# Minibinder variants against a GntR family regulator

The target is a GntR family transcriptional regulator from Micromonosporaceae, possibly a single domain of it.

Target sequence: MHAIETAIESGELKPGDRLPSTAQLSDQYDCSPPTVRQALSRLQERGVLQGHQGRGVYVTEAPK

Starting binder sequence: SPDQRLHAKIKGQIIKGFSALLPIEGEILEAKAKGDDKKLRKLLRKLDRKAGKVLKKYKKKIKKSSLSAKNKQDLQAFVIVKAIEFPIFINTNS

Here is the predicted structure of the unmutated complex.
Amino acid sequence: MHAIETAIESGELKPGDRLPSTAQLSDQYDCSPPTVRQALSRLQERGVLQGHQGRGVYVTEAPK
Amino acid sequence: SPDQRLHAKIKGQIIKGFSALLPIEGEILEAKAKGDDKKLRKLLRKLDRKAGKVLKKYKKKIKKSSLSAKNKQDLQAFVIVKAIEFPIFINTNS
Repeated sequence: MHAIETAIESGELKPGDRLPSTAQLSDQYDCSPPTVRQALSRLQERGVLQGHQGRGVYVTEAPK
Repeated sequence: SPDQRLHAKIKGQIIKGFSALLPIEGEILEAKAKGDDKKLRKLLRKLDRKAGKVLKKYKKKIKKSSLSAKNKQDLQAFVIVKAIEFPIFINTNS
């Protein structure tokens, strides 16, 4: 699996970064779209990610 | 219930599997601080291999388990949560 290495090396998933789409994440992690949606929802509930209506899901900015 | 007990056992194993990668995370943070790009790249590849193995191992274990369909789905989502949040923590720590 290359998803974790890709995110780390490219600097993806830094605070403020936009996450790949559900379809892209489903492909990268070899899991179903419903599974990805549940995982993203849980991370949003925990404040790790935040959604922006019409703009996607983002990594929450660094804690204050 | 037996289903809930197995769910808790596997969830704990997933947590331990990803926690075992913390020493590598520490080495990555040190390499970033020193600007040692060669060591950093080597450590990132090592982390990706090990995290990928943890992910693959538990996706398979959940699939082959006697868990209910609901609890299989729950743990599959949990494994993905751990996999996604891991690089976020690395990329946010200084």

All structures and binding changes here are computed rather than measured, and reflect how a predictive model rates each variant's interface.

## The face of binder helix 3

Mutant 1 is A77H, in binder helix 3, where the alanine only grazes target T35, Q38, A39 and R42. The substitution is predicted to be strongly deleterious, and the starting design stays. No reliable bound pose emerges for the mutant, but a plausible reading is that an imidazole ring does not fit so close to the target helix.

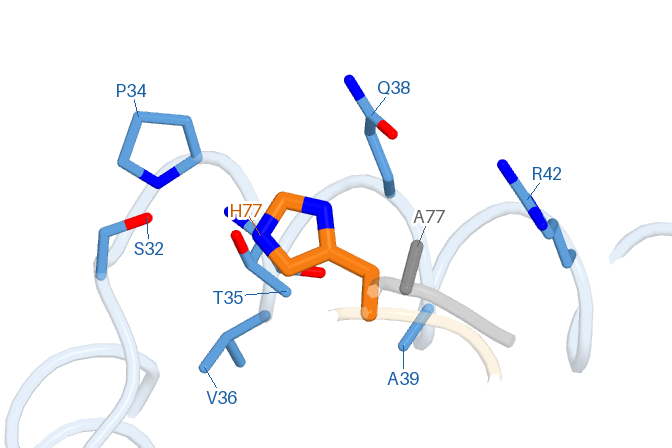
A77H laid onto the earlier design's pose near target T35, Q38, A39 and R42, with the old side chain gray, the new one orange and target residues blue. In every panel, a dashed line is a polar contact in that particular model; the discussion ignores those that don't recur across predictions.

Mutant 2, P87M, replaces a proline farther along helix 3 that rests against target I4, I8 and L13. The predicted effect is large and negative. The complex cannot be modelled with confidence, so no contacts explain why methionine does poorly beside this nonpolar patch.

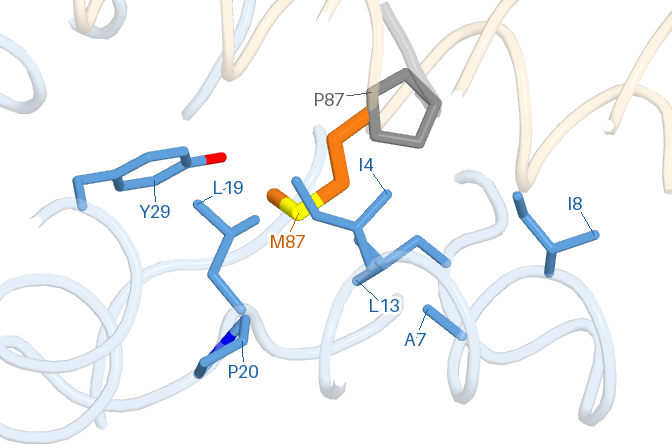
P87M with target I4, I8, L13 and Y29.

Mutant 3 is D74R. This helix 3 aspartate holds target R42 through a salt bridge and a backbone hydrogen bond. Reversing its charge is predicted to be highly deleterious. The binder's placement becomes uncertain, probably because an attractive pair gives way to two neighboring positive charges.

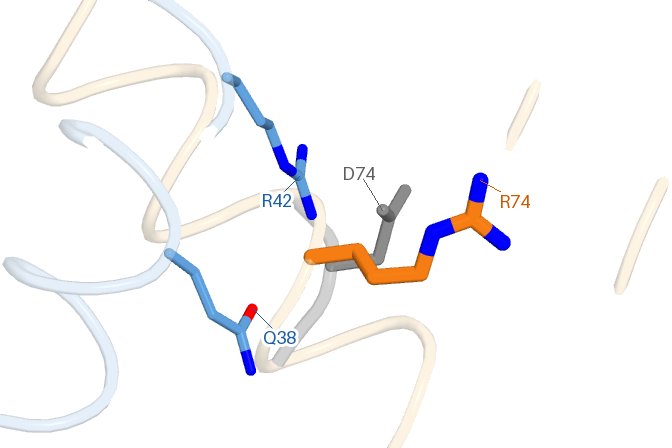
D74R laid onto the earlier design's pose, with target Q38 and R42.

Mutant 4, A83H, changes a helix 3 alanine that lies against target Y29. The predicted effect is positive, and this becomes the best design so far. H83 keeps the packing and adds a hydrogen bond to the tyrosine, whose ring and hydroxyl likely suit a partner that is both aromatic and polar. Elsewhere, binder A77 settles onto target A39, while binder P87 leaves target I4.

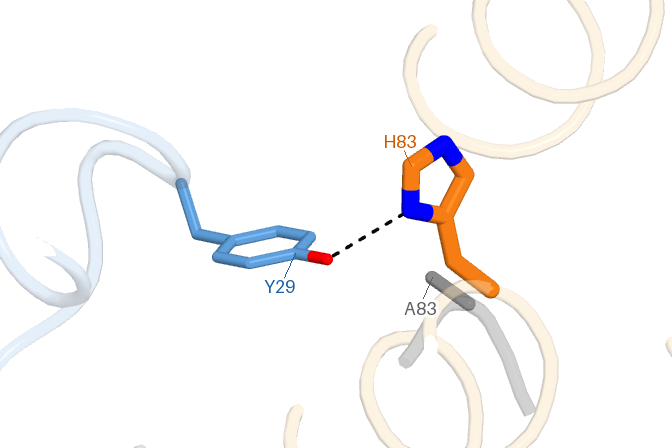
A83H beside target Y29.

Mutant 5, H83Q, replaces that histidine, with its packing and hydrogen bond to target Y29. It is predicted to be strongly deleterious, so H83 stays. Glutamine still touches Y29 but makes no hydrogen bond to it, which suggests that polarity is not enough without the geometry of the ring.

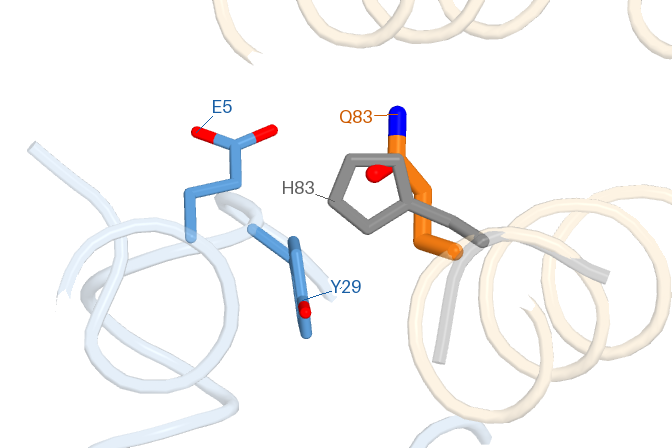
H83Q with target E5 and Y29.

## Binder helix 2 and the target's N-terminal helix

Mutant 6 is D48A, in helix 2. The aspartate lies near target E5 in the starting design, and in the best design so far it only brushes target I8. The substitution is predicted to be beneficial and is carried forward with A83H. A48 packs against target E5, I8 and E9, and binder H83 now reaches target I4 and E5. Removing a negative charge beside two glutamates probably lets the helices sit closer.

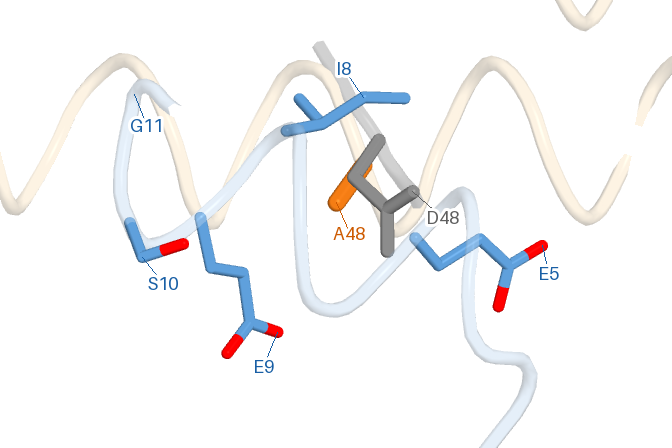
D48A with target E5, I8 and E9.

Mutant 7, L44K+R45V, alters adjacent helix 2 residues: L44 contacts target I8 and E9, and R45 also leans on E9. The predicted effect is negative, and the pair is dropped. Both new side chains make only glancing contact, and binder L47 loses target I8. Looser packing along the target helix may be responsible, though this mutant cannot separate the two substitutions.

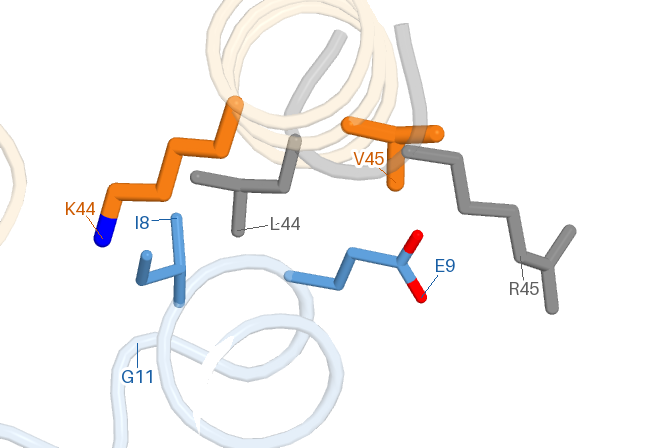
L44K+R45V with target I8, E9 and G11.

## The target's nonpolar patches

Mutant 8 is I88W, near the end of helix 3, where isoleucine sits on target V48 and V59. Tryptophan is predicted to be deleterious. It keeps both contacts and extends to target P63, but binder N91 loses its hydrogen bond to the target E12 backbone and its packing with target K14. The larger ring may gain surface at the cost of displacing its neighbors.

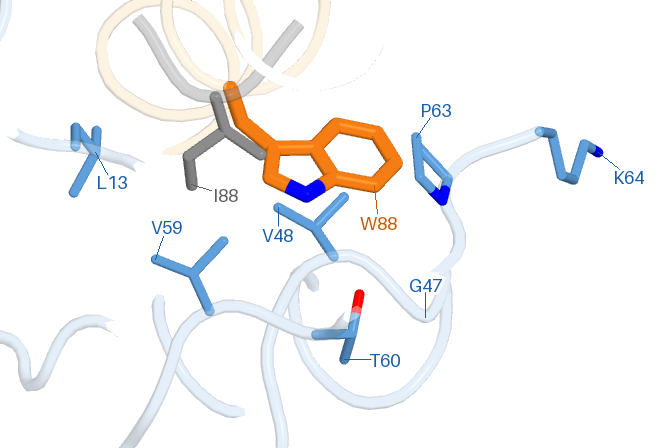
I88W with target V48, V59 and P63.

Mutant 9, P87F, replaces the proline that now touches target I8 and L13. The predicted effect is strongly negative. F87 keeps those partners and adds target A7, yet binder L44 and R45 lose target E9, and binder L47 loses target I8. Together with P87M, this suggests that extra nonpolar bulk here disturbs how the binder seats.

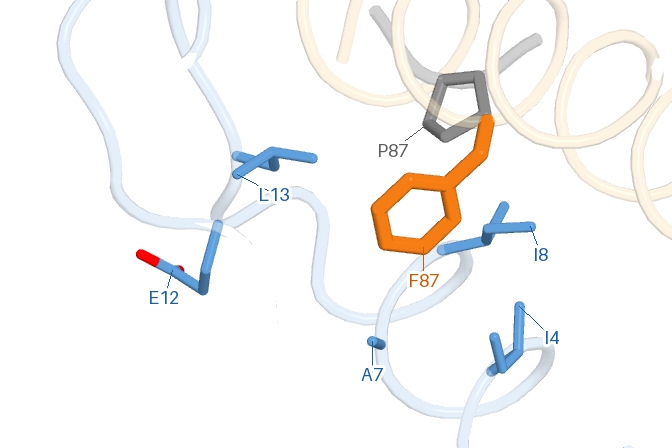
P87F with target A7, I8 and L13.

Mutant 10 is A48L+V81A. In helix 2, A48 meets target E5, I8 and E9, and in helix 3, V81 meets target A39, R42 and L43. The combination is predicted to be deleterious. L48 retains only E9, A81 no longer reaches R42, and binder D74 loses its backbone hydrogen bond to that arginine. Crowding at one site, a gap at the other, or both could explain the result.

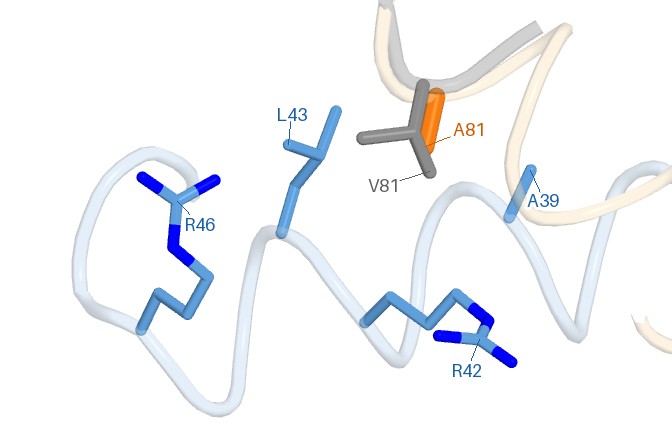
V81A with target A39, R42, L43 and R46.

Mutant 11 makes L44K alone, removing the leucine that rests on target I8 and E9. Its predicted effect is negative. Lysine merely skims target E9, S10 and G11, with no salt bridge to the glutamate, and binder L47 again loses target I8. Nonpolar packing seems more useful here than a complementary charge, and L44K could by itself account for the outcome of mutant 7.

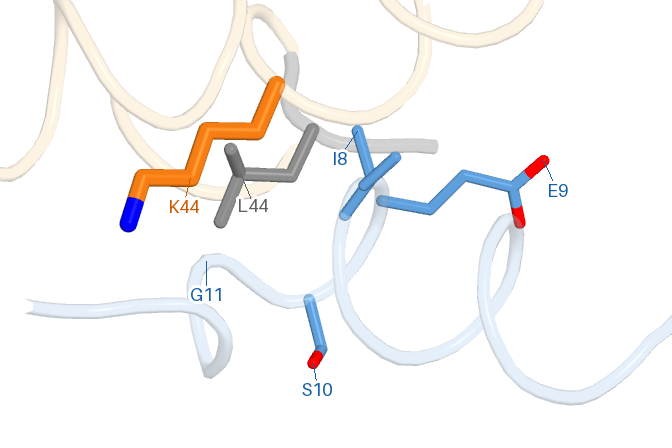
L44K with target I8, E9, S10 and G11.

## Along the target helix from T35 to R46

Mutant 12, Q73N, shortens a glutamine early in helix 3 that lies against target T35. It is predicted to be neutral, and D48A+A83H remains the best design so far. Asparagine has only faint contact with target T35 and Q38, so the packing at this edge appears to contribute little.

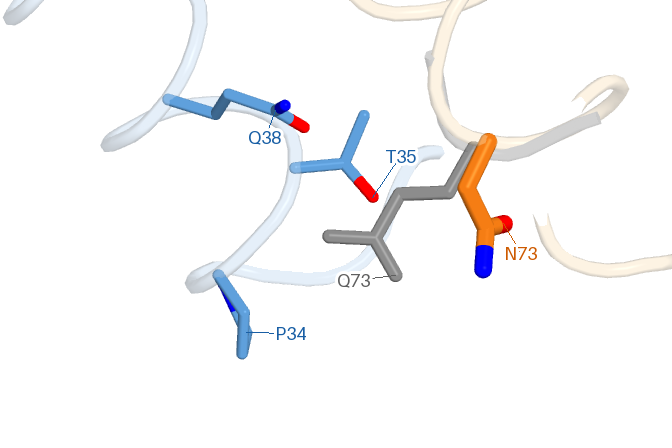
Q73N with target P34, T35 and Q38.

Mutant 13, Q73H+E85I, changes the same neighbor of target T35 along with a helix 3 glutamate that forms a salt bridge with target R46. The predicted effect is negative. H73 hardly engages target T35 and Q38, and I85 only grazes target L43 and R46. Since position 73 tolerates asparagine, the lost salt bridge is the likelier cause, but neither substitution is tested alone.

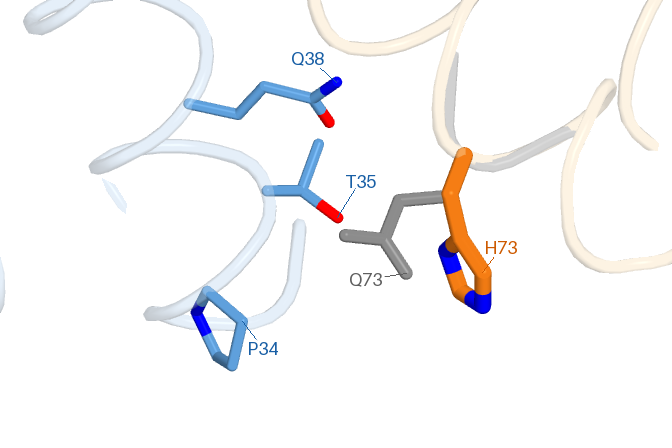
Q73H with target P34, T35 and Q38.

Mutant 14 is K11R+F78L. Binder K11, in helix 1, has no consistent target contact, and F78, in helix 3, just brushes target R42. The pair is predicted to be neutral and is not kept. R11 and L78 are as uninvolved as the residues they replace, which fits a peripheral role for both positions, although some contacts shift elsewhere.

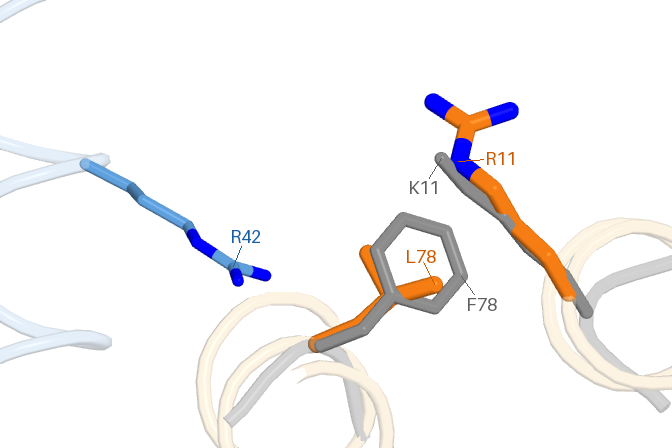
K11R+F78L with target R42.

Mutant 15, Q76D, puts an acid in place of a helix 3 glutamine that touches target C31. The predicted effect is negligible, and glutamine stays. Aspartate holds the same contact, suggesting that it depends little on this difference in length or charge.

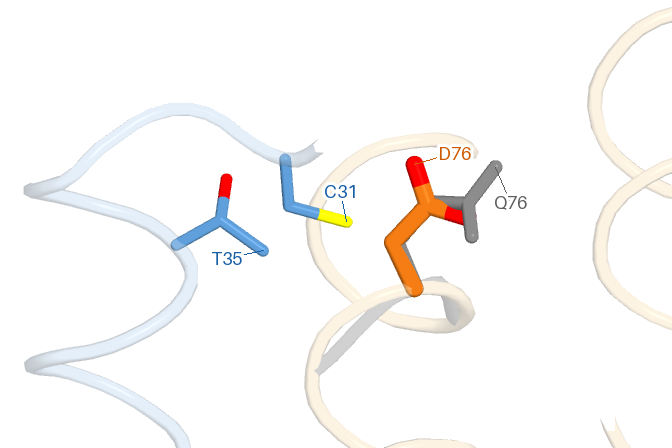
Q76D with target C31 and T35.

Mutant 16 is V81M, at the valine nestled among target A39, R42 and L43. Methionine is predicted to be deleterious. It touches the same residues, but farther away binder A48 and H83 lose target E5, and binder R45 loses target E9. A longer side chain in the middle of the interface may tilt the binder away from the target's N-terminal helix.

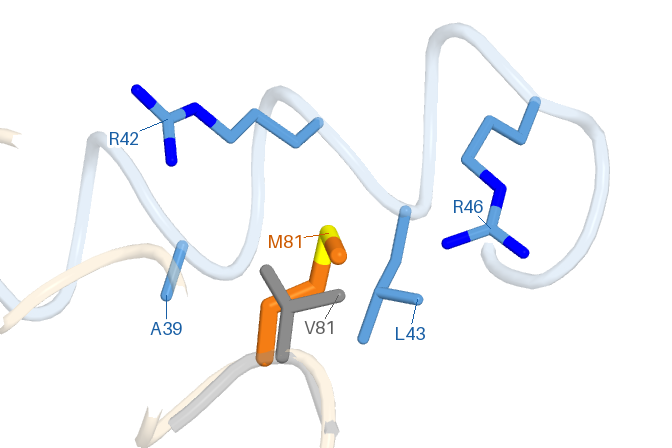
V81M with target A39, R42, L43 and R46.

## Around target Y29

Mutant 17 is Q73G+H83M. Binder Q73 contacts target T35, while H83 packs against target I4, E5 and Y29 and hydrogen-bonds to the tyrosine. The predicted effect is large and negative. G73 makes little contact, M83 keeps only the packing with Y29, and binder I84 loses target I4 and Y29. The resemblance to H83Q points to the missing histidine, though glycine may also destabilize helix 3.

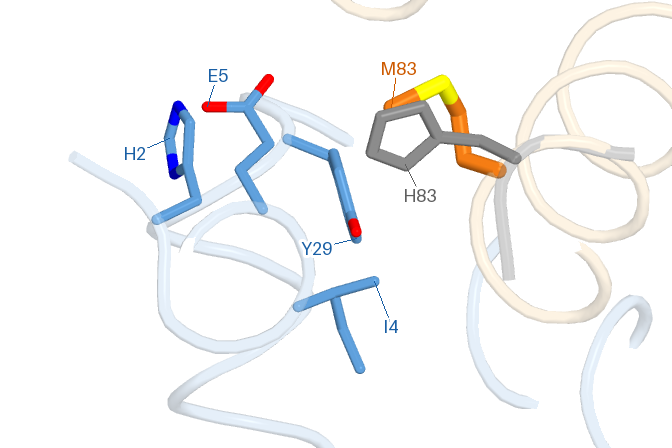
H83M with target I4, E5 and Y29.

Mutant 18 is K59I+P87R. In helix 2, K59 hydrogen-bonds to the backbone of target Y29, and in helix 3, P87 rests on target I8 and L13. The pair is predicted to be beneficial and is carried forward. I59 packs against target C31, while R87 keeps the proline's partners and adds hydrogen bonds to target Q28 and Y29. Binder K63 gains a hydrogen bond to the target D30 backbone, although binder L44, R45 and L47 lose contacts, as they do with P87F. Arginine may offset that loss by combining a nonpolar stem with a polar tip, which methionine and phenylalanine lack. Its share of the gain cannot be separated from that of K59I.

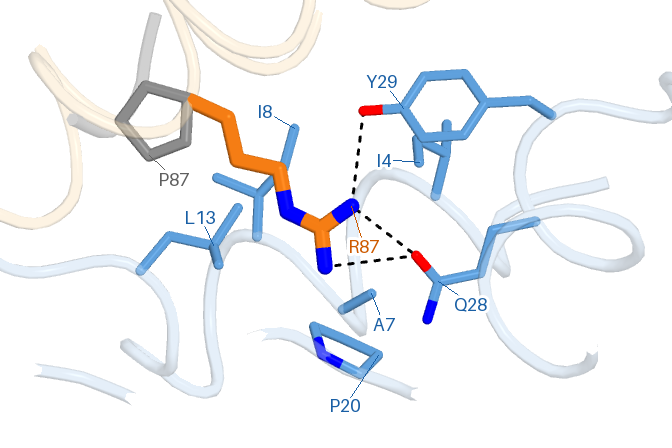
P87R with target I8, L13, Q28 and Y29.

## The whole interface

The best design overall is D48A+K59I+A83H+P87R. Its interface is modelled with confidence, and its predicted binding is far better than that of the starting design.

Final binder sequence: SPDQRLHAKIKGQIIKGFSALLPIEGEILEAKAKGDDKKLRKLLRKLARKAGKVLKKYIKKIKKSSLSAKNKQDLQAFVIVKHIEFRIFINTNS

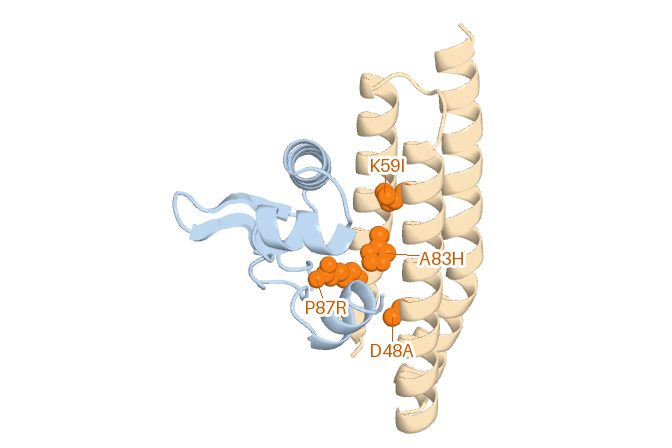
The final complex, with the target pale blue, the binder pale orange and the side chains that differ from the start as orange spheres.

The predictions favor a binder whose helix 3 carries most of the interface through closely fitted side chains. A small A77 faces target Q38 and A39, branched I80, V81 and I84 cover the surface spanning target Y29, A39 and L43, and I88 meets target V59. Binder D74 and E85 supply negative charges for target R42 and R46. Target Y29 is best served by histidine at binder position 83, which both packs and hydrogen-bonds. Arginine at 87 reaches the same tyrosine and is favored in combination with isoleucine at 59.

On helix 2, the predictions prefer a small, uncharged residue at 48 and, before K59I+P87R is added, leucine over lysine at 44. Binder positions 11, 73, 76 and 78 tolerate modest changes. The changes to avoid are extra bulk at 77, 81 or 88, a large nonpolar side chain at 87, a positive charge at 74, replacement of H83 and, less certainly, removal of the acid at 85.